Q: The target is a methylated-DNA-(protein)-cysteine S-methyltransferase DNA binding protein from Simiduia, and the binder is a nanobody.

Target: MKTDDFRDQVLALLHGIPAGRITSYGRLAAQAGHPGRARMVGAMMRNLPKGTRLPWHRVVAANGKPAFPQGSKAWLRQLALLEAEGLSISVAGKVTGEVWWP

Starting nanobody: QVQLQESGGGLVQAGGSLRLSCTTSGFISSILALSWFRQAPGEEREFVGEIFGPGSRTRYADSVKGRFTISRDNAKNTFYLQMNSLKTEDTAVYYCARDVSGFSTSDDESDYDPWGQGTQVTVSS

The predicted pose of the binder on its target:
């Protein structure tokens, strides 16, 4: 198994997501060469160091919403980070507009 | 490194109001999320509330909801905790702390760096 290769590819892709753009866990996994491994991408994201400068906030669920319970700390924090980059957010917490990357 | 400092604590009668300030050695515009905590003698630190910028989204502990308001003023480089309708059980040392949670959702002390030194609030009956 080439787990280190997949992890390195996901981290490189994560680092490269432009400000003001978003992607999904499934899109990241597919770009890293392993479509269907969205759950592994989610696990890797949960293991990022506290204080990381990697743009984890630019990764949302396929429906355009944070993958956290609505109103939770993480949900609020992710939306704040996205708004700080100029993204439009619906009342339900969905990122709107032509912002999907790549 | 970023440093935080609270001020504005003091003695106040129950039913009164008090506003705490939290200032930083850097610019508060670089602090996306700031929490207030409090600690009464013999108790563990207790979450009070948090503000997330730039949209100023907030969350509060149930015990203070409706009475406390967190705000930020970038021009004054300051976060505020406005405390209204104070009760004797609000007596505590109040801390501000920068939320550095990544993807993790835990609320333990390791989610926050740095912490201020604290300011005492005493509510008399």
């Amino acid at each position: 198994m080439k787990t280190d290769d997949f992890r390195d590819q996901v981290l490189a892709l994560l680092h490269g997501i432009p400000a003001g753009r978003i992607t999904s866990y499934g899109r990241l996994a597919a770009q890293a060469g392993h479509p269907g491994r969205a759950r592994m991408v989610g696990a890797m994201m949960r293991n990022l160091p506290k204080g990381t400068r990697l743009p984890w906030h630019r990764v949302v669920a396929a429906n355009g919403k944070p993958a956290f319970p609505q109103g939770s700390k993480a949900w609020l924090r992710q939306l704040a980070l996205l708004e700080a980059e100029g993204l439009s957010i619906s009342v339900a917490g969905k990122v709107t507009g032509e912002v999907w990357w790549p | 490194q970023v440093q935080l400092q609270e001020s504005g604590g003091g003695l106040v009668q129950a039913g009164g109001s008090l506003r705490l300030s939290c200032t930083t050695s850097g610019f508060i515009s670089s602090i996306l999320a700031l929490s207030w905590f409090r600690q009464a003698p013999g108790e563990e630190r207790e979450f009070v509330g948090e503000i997330f910028g730039p949209g100023s989204r907030t969350r509060y502990a149930d015990s203070v909801k409706g009475r406390f308001t967190i705000s930020r003023d970038n021009a004054k480089n300051t976060f505020y905790l406005q405390m209204n309708s104070l009760k004797t059980e609000d007596t505590a040392v109040y801390y501000c702390a920068r939320d550095v949670s990544g993807f993790s959702t835990s609320d333990d002390e390791s989610d926050y760096d740095p912490w201020g030194q604290g300011t005492q609030v005493t509510v008399s009956s």

How does the starting design sit?

A: All structures and binding outcomes here come from computation, not measurement. Numbering runs sequentially along each chain, without an antibody scheme.

The nanobody's Leu32 in CDR1 and Phe52, Pro54 and Arg57 in CDR2 lie along a helical stretch of the target, from Lys73 to Ala84. In CDR3, Phe103 nestles among the target's Tyr25, Met45, Arg46, Trp56 and Phe68, while aspartates form salt bridges with target Lys50 and Lys73. Each mutant carries a swap in the nanobody and is compared with the incumbent, the best design so far.

Q: What happens with leucine in place of Gly102?

A: Predicted binding is about the same, so the starting design stays. This CDR3 glycine grazes target Trp56 and Arg77, and leucine settles against Trp56. Elsewhere, binder Thr105 gains contact with target Ser72, but Pro54 leaves target Glu83 and Ser110 loses its hydrogen bond to target Lys50. These changes may cancel out.

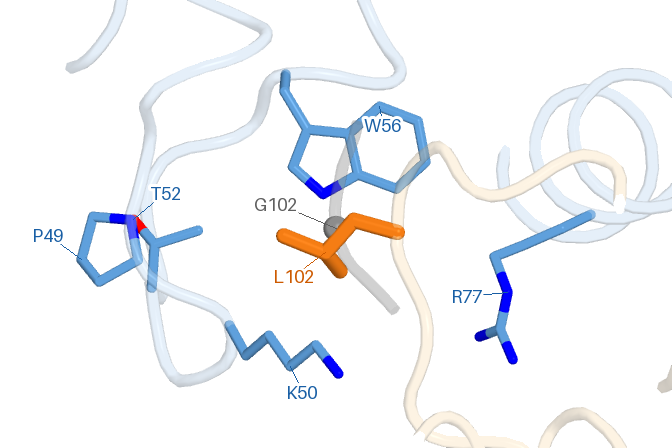
Leucine (orange) in place of Gly102 (gray), with target Pro49, Lys50, Thr52, Trp56 and Arg77 in blue. Each close-up shows one of several predicted models, with close polar atoms joined by dashes; a bond that most other predictions lack is treated as absent in the text.

Q: And threonine in place of Val100?

A: This mutant is predicted to bind better and becomes the incumbent. Either residue only brushes target Arg77, so the contacts do not explain the gain. Threonine has much the same shape as valine, with a hydroxyl replacing a methyl, which may suit this part of CDR3.

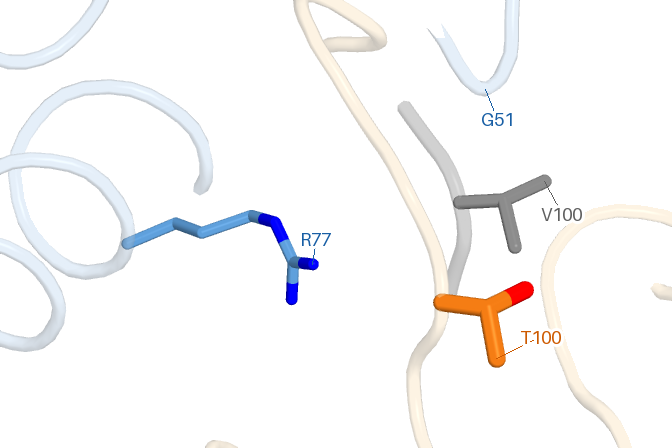
Threonine in place of Val100, with target Gly51 and Arg77.

Q: What about tyrosine in place of Thr105?

A: Predicted binding hardly changes, and the swap is dropped. Threonine skims target Lys73 and Ala74, whereas the larger ring rests against them. Fuller contact here apparently adds little.

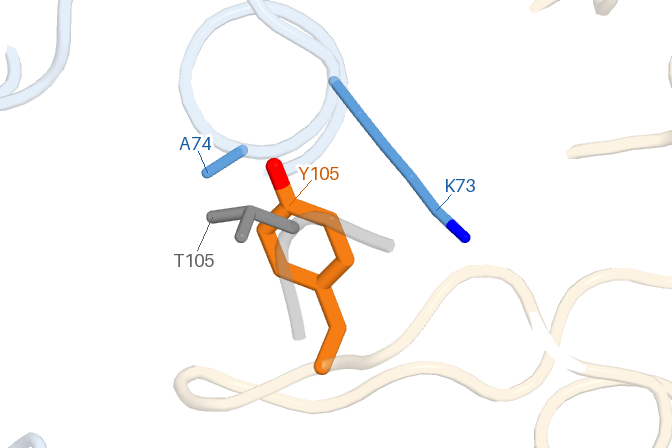
Tyrosine in place of Thr105 near target Lys73 and Ala74, with the old binder overlaid on the new pose.

Q: In CDR2, how does glutamate in place of Phe52 fare?

A: It is predicted to bind far worse. Phenylalanine lies against target Lys73, Leu76 and Arg77. Glutamate keeps Leu76 and Arg77 but loses Lys73. Both it and binder Glu50 form salt bridges with Arg77, while binder Asp99 loses its backbone hydrogen bond to that arginine. The charge pairing seems a poor substitute for a ring covering the hydrocarbon parts of these side chains.

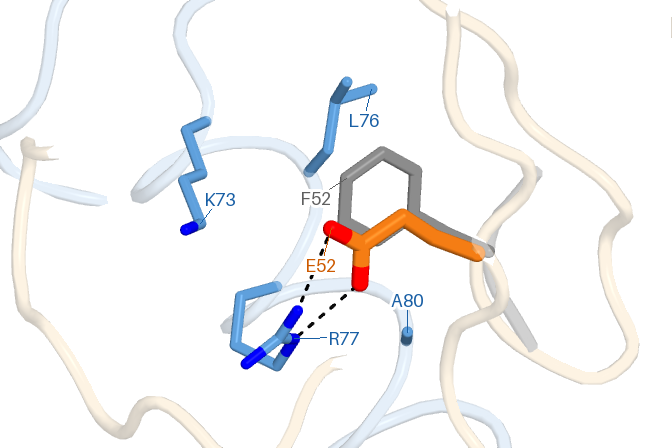
Glutamate in place of Phe52, with target Lys73, Leu76, Arg77 and Ala80.

Q: And methionine in place of Phe52?

A: This too is a large predicted loss. Methionine is nonpolar and still reaches target Leu76 and Arg77, but it also gives up Lys73. Charge alone is therefore unlikely to explain the glutamate result, and the ring's breadth or rigidity may matter.

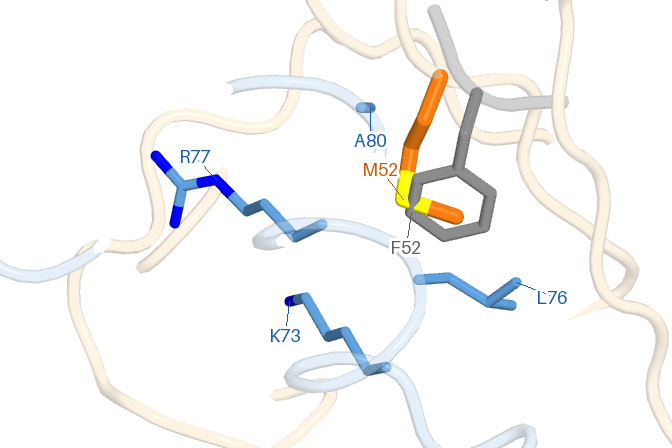
Methionine in place of Phe52, with target Lys73, Leu76, Arg77 and Ala80.

Q: What does arginine in place of Ser110 do?

A: It leaves predicted binding about level, and the incumbent stands. This CDR3 serine has only a glancing contact with target Lys50 in the incumbent, and arginine finds no lasting partner. Binder Phe103 also slips off target Met45, at no evident cost.

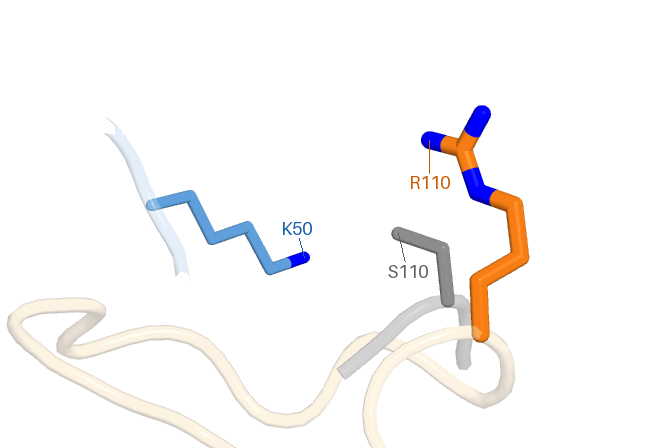
Arginine in place of Ser110, with target Lys50.

Q: How about proline in place of Ser101?

A: The mutant is predicted to bind about as well, so serine stays. Serine makes a hydrogen bond to target Lys73 and a backbone hydrogen bond to Arg77, while proline, lacking both a hydroxyl and a backbone NH, merely grazes Arg77. Binder Asp99 also loses its backbone bond to that arginine, but binder Ser104 gains one, which may compensate.

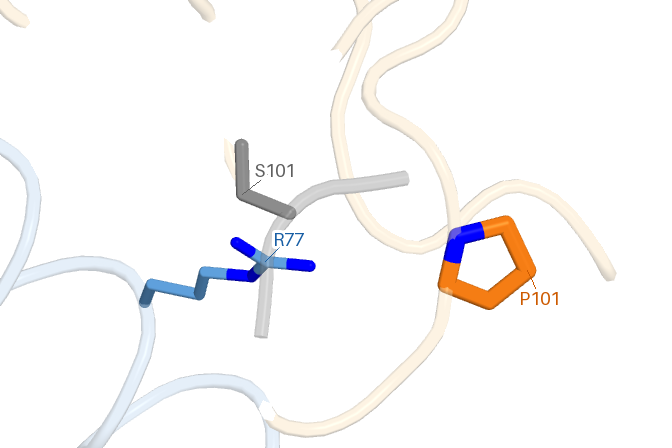
Proline in place of Ser101 near target Arg77, with the old binder overlaid on the new pose.

Q: What comes of valine in place of Arg57?

A: Predicted binding is much weaker. Arginine stretches along target Leu76 and Leu79 and forms a salt bridge with Glu83. With valine the pose shifts, and the short side chain meets target Ala80, Glu83 and Ala84. Binder Phe52 trades target Lys73 and Leu76 for Ala80, binder Leu32 loses Ala80, and Thr100 reaches target Gly51. Arginine's length and charge probably help hold CDR2 in register on the helix.

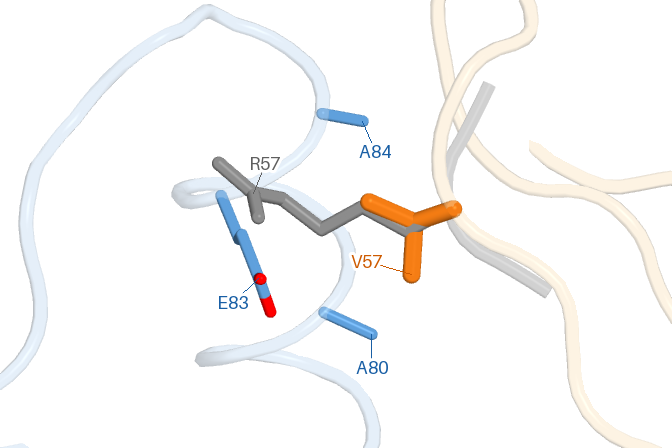
Valine in place of Arg57 near target Ala80, Glu83 and Ala84, with the old binder overlaid on the new pose.

Q: In CDR1, what about glycine in place of Leu32?

A: That swap is predicted to weaken binding, so leucine is kept. In the incumbent it presses against target Arg77, Ala80 and Leu81, while glycine holds no stable contact. Binder Pro54 also parts from target Glu83, and Asp99 loses its backbone bond to target Arg77. Removing the side chain likely leaves a nonpolar patch of the helix uncovered.

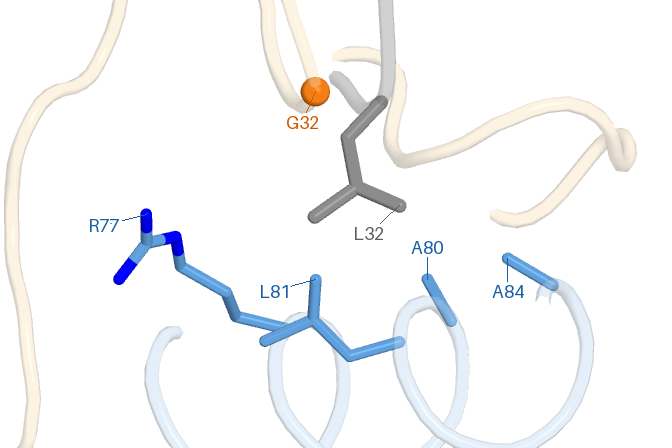
Glycine in place of Leu32, with target Arg77, Ala80, Leu81 and Ala84.

Q: And alanine in place of Ser101?

A: There is no clear predicted gain or loss, and the incumbent remains. Alanine drops the hydrogen bond to target Lys73 but keeps the backbone bond to Arg77. As with proline, serine's hydroxyl looks dispensable.

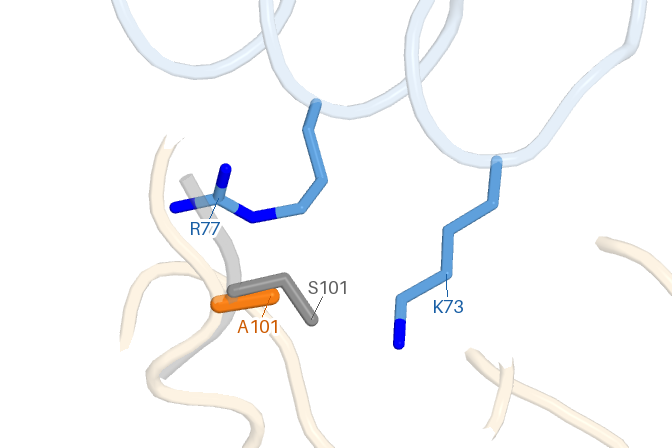
Alanine in place of Ser101, with target Lys73 and Arg77.

Q: How does isoleucine in place of Phe52 do?

A: It is predicted to bind far more weakly, so phenylalanine stays. Like glutamate and methionine, isoleucine touches target Leu76 and Arg77 but misses Lys73. Charged, flexible and branched replacements all fall well short, suggesting that this surface favors a flat aromatic ring.

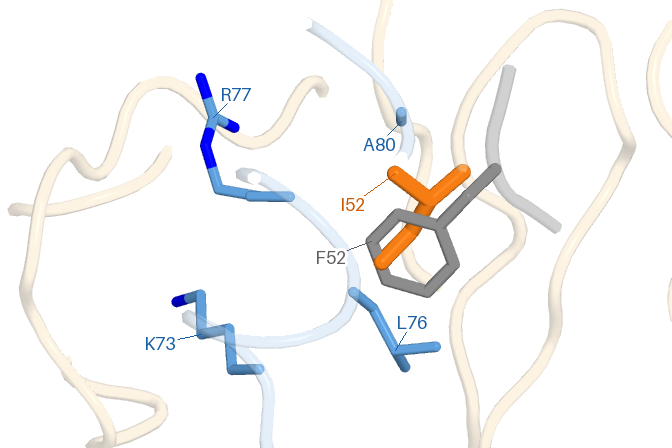
Isoleucine in place of Phe52, with target Lys73, Leu76, Arg77 and Ala80.

Q: What happens with alanine in place of Asp111?

A: Predicted binding is essentially unchanged, and the swap is not kept. This CDR3 aspartate forms a salt bridge with target Lys50, whereas alanine has no regular contact. The bridge may be worth little, as is common when water competes for the charges.

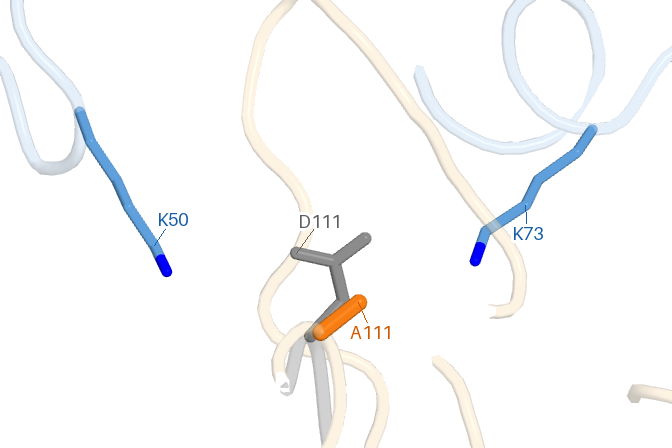
Alanine in place of Asp111, with target Lys50 and Lys73.

Q: What about tyrosine in place of Phe103?

A: This is a predicted gain, and Tyr103 joins Thr100 in the incumbent. The ring keeps its contacts with target Met45, Trp56 and Phe68, regains Arg46, and adds a hydrogen bond to Tyr25. Binder Ser101 also settles against target Arg77. The new hydroxyl seems to find a polar partner without sacrificing the aromatic fit.

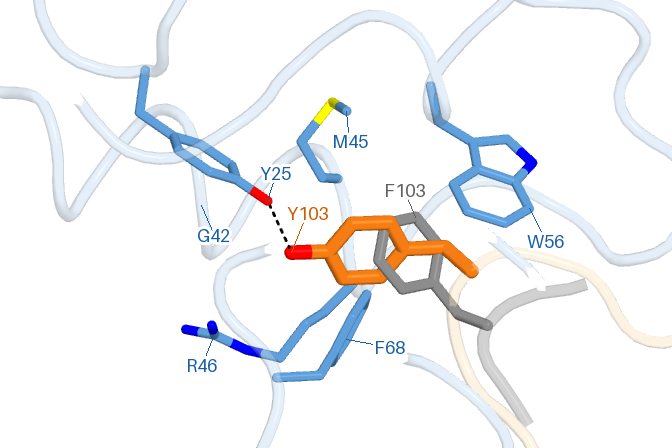
Tyrosine in place of Phe103, with target Tyr25, Gly42, Met45, Arg46, Trp56 and Phe68.

Q: And serine in place of Gly55?

A: The mutant is predicted to bind more tightly and takes over as the incumbent. Glycine at this CDR2 position hydrogen-bonds to target Glu83 through its backbone, while serine bonds through its side chain. The hydroxyl may meet the carboxylate at a more favorable distance or angle.

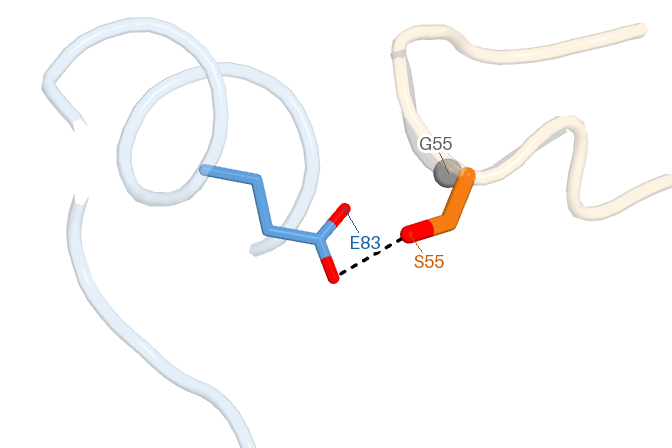
Serine in place of Gly55, with target Glu83.

Q: What does tyrosine in place of Ser101 do?

A: It is predicted to bind worse and is set aside. Tyrosine reaches target Leu81 but gives up serine's bonds to Lys73 and Arg77. Binder Gly102 picks up a backbone bond to Arg77, yet Asp99 loses its salt bridge with target Lys73. Binder Leu32 moves from target Ala80 to Ala84, and binder Phe52 also leaves Ala80. Since alanine and proline are tolerated here, bulk that disturbs the neighbors is the likelier cause than the missing serine bonds.

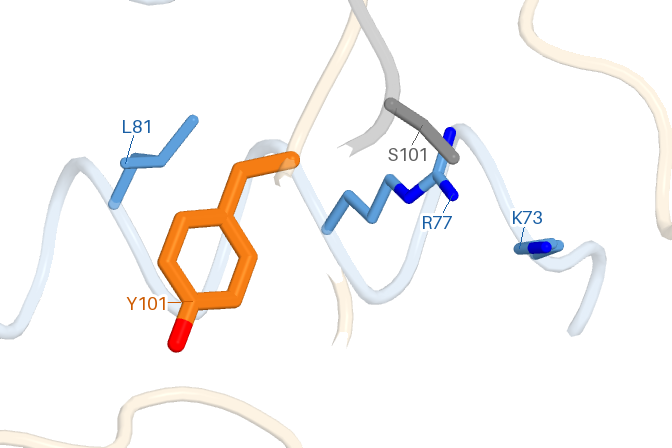
Tyrosine in place of Ser101, with target Lys73, Arg77 and Leu81.

Q: How about tyrosine in place of Asp107?

A: Predicted binding stays about the same, and the incumbent holds. A salt bridge with target Lys73 gives way to a ring lying against that lysine. Binder Arg59 no longer has its positive charge close to Lys73, which may offset the lost bridge. Binder Leu32 and Phe52 again leave target Ala80, with Leu32 reaching target Ala84.

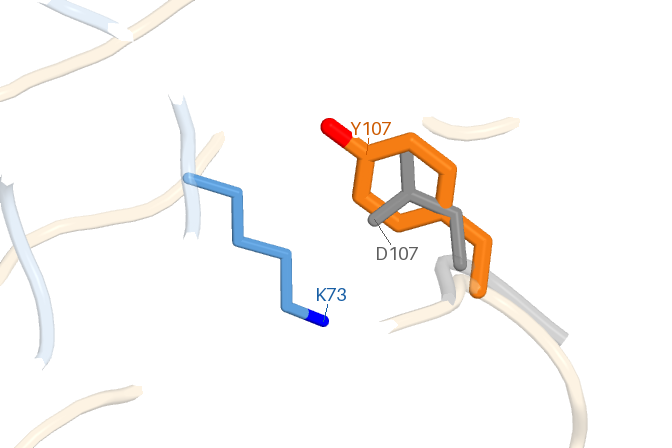
Tyrosine in place of Asp107, with target Lys73.

Q: Which design comes out best overall?

A: The one combining threonine in place of Val100, tyrosine in place of Phe103 and serine in place of Gly55. It is predicted to bind far better than the start, and its interface is modelled with confidence.

Final nanobody: QVQLQESGGGLVQAGGSLRLSCTTSGFISSILALSWFRQAPGEEREFVGEIFGPSSRTRYADSVKGRFTISRDNAKNTFYLQMNSLKTEDTAVYYCARDTSGYSTSDDESDYDPWGQGTQVTVSS

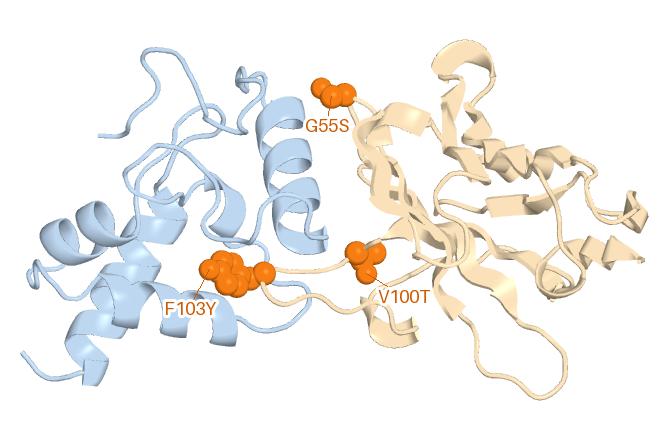
The whole final complex, with the target pale blue, the binder pale orange and the side chains that differ from the start as orange spheres.

Q: What does this target want from a binder?

A: Along the target helix, the predictions favor a nonpolar side chain at binder position 32, an aromatic ring at 52, and a long, positive residue at 57 that reaches target Glu83. They also favor modest additions of hydroxyl groups: serine at 55 for that same glutamate, tyrosine at 103 to sit against target Met45, Trp56 and Phe68 while bonding to Tyr25, and threonine at 100, for unclear reasons.

They argue against removing the ring at 52, shortening 32 or 57, or putting something as bulky as tyrosine at 101. Larger side chains at 102, 105 and 110 bring no predicted benefit, and the salt bridge from either 107 or 111 appears expendable on its own.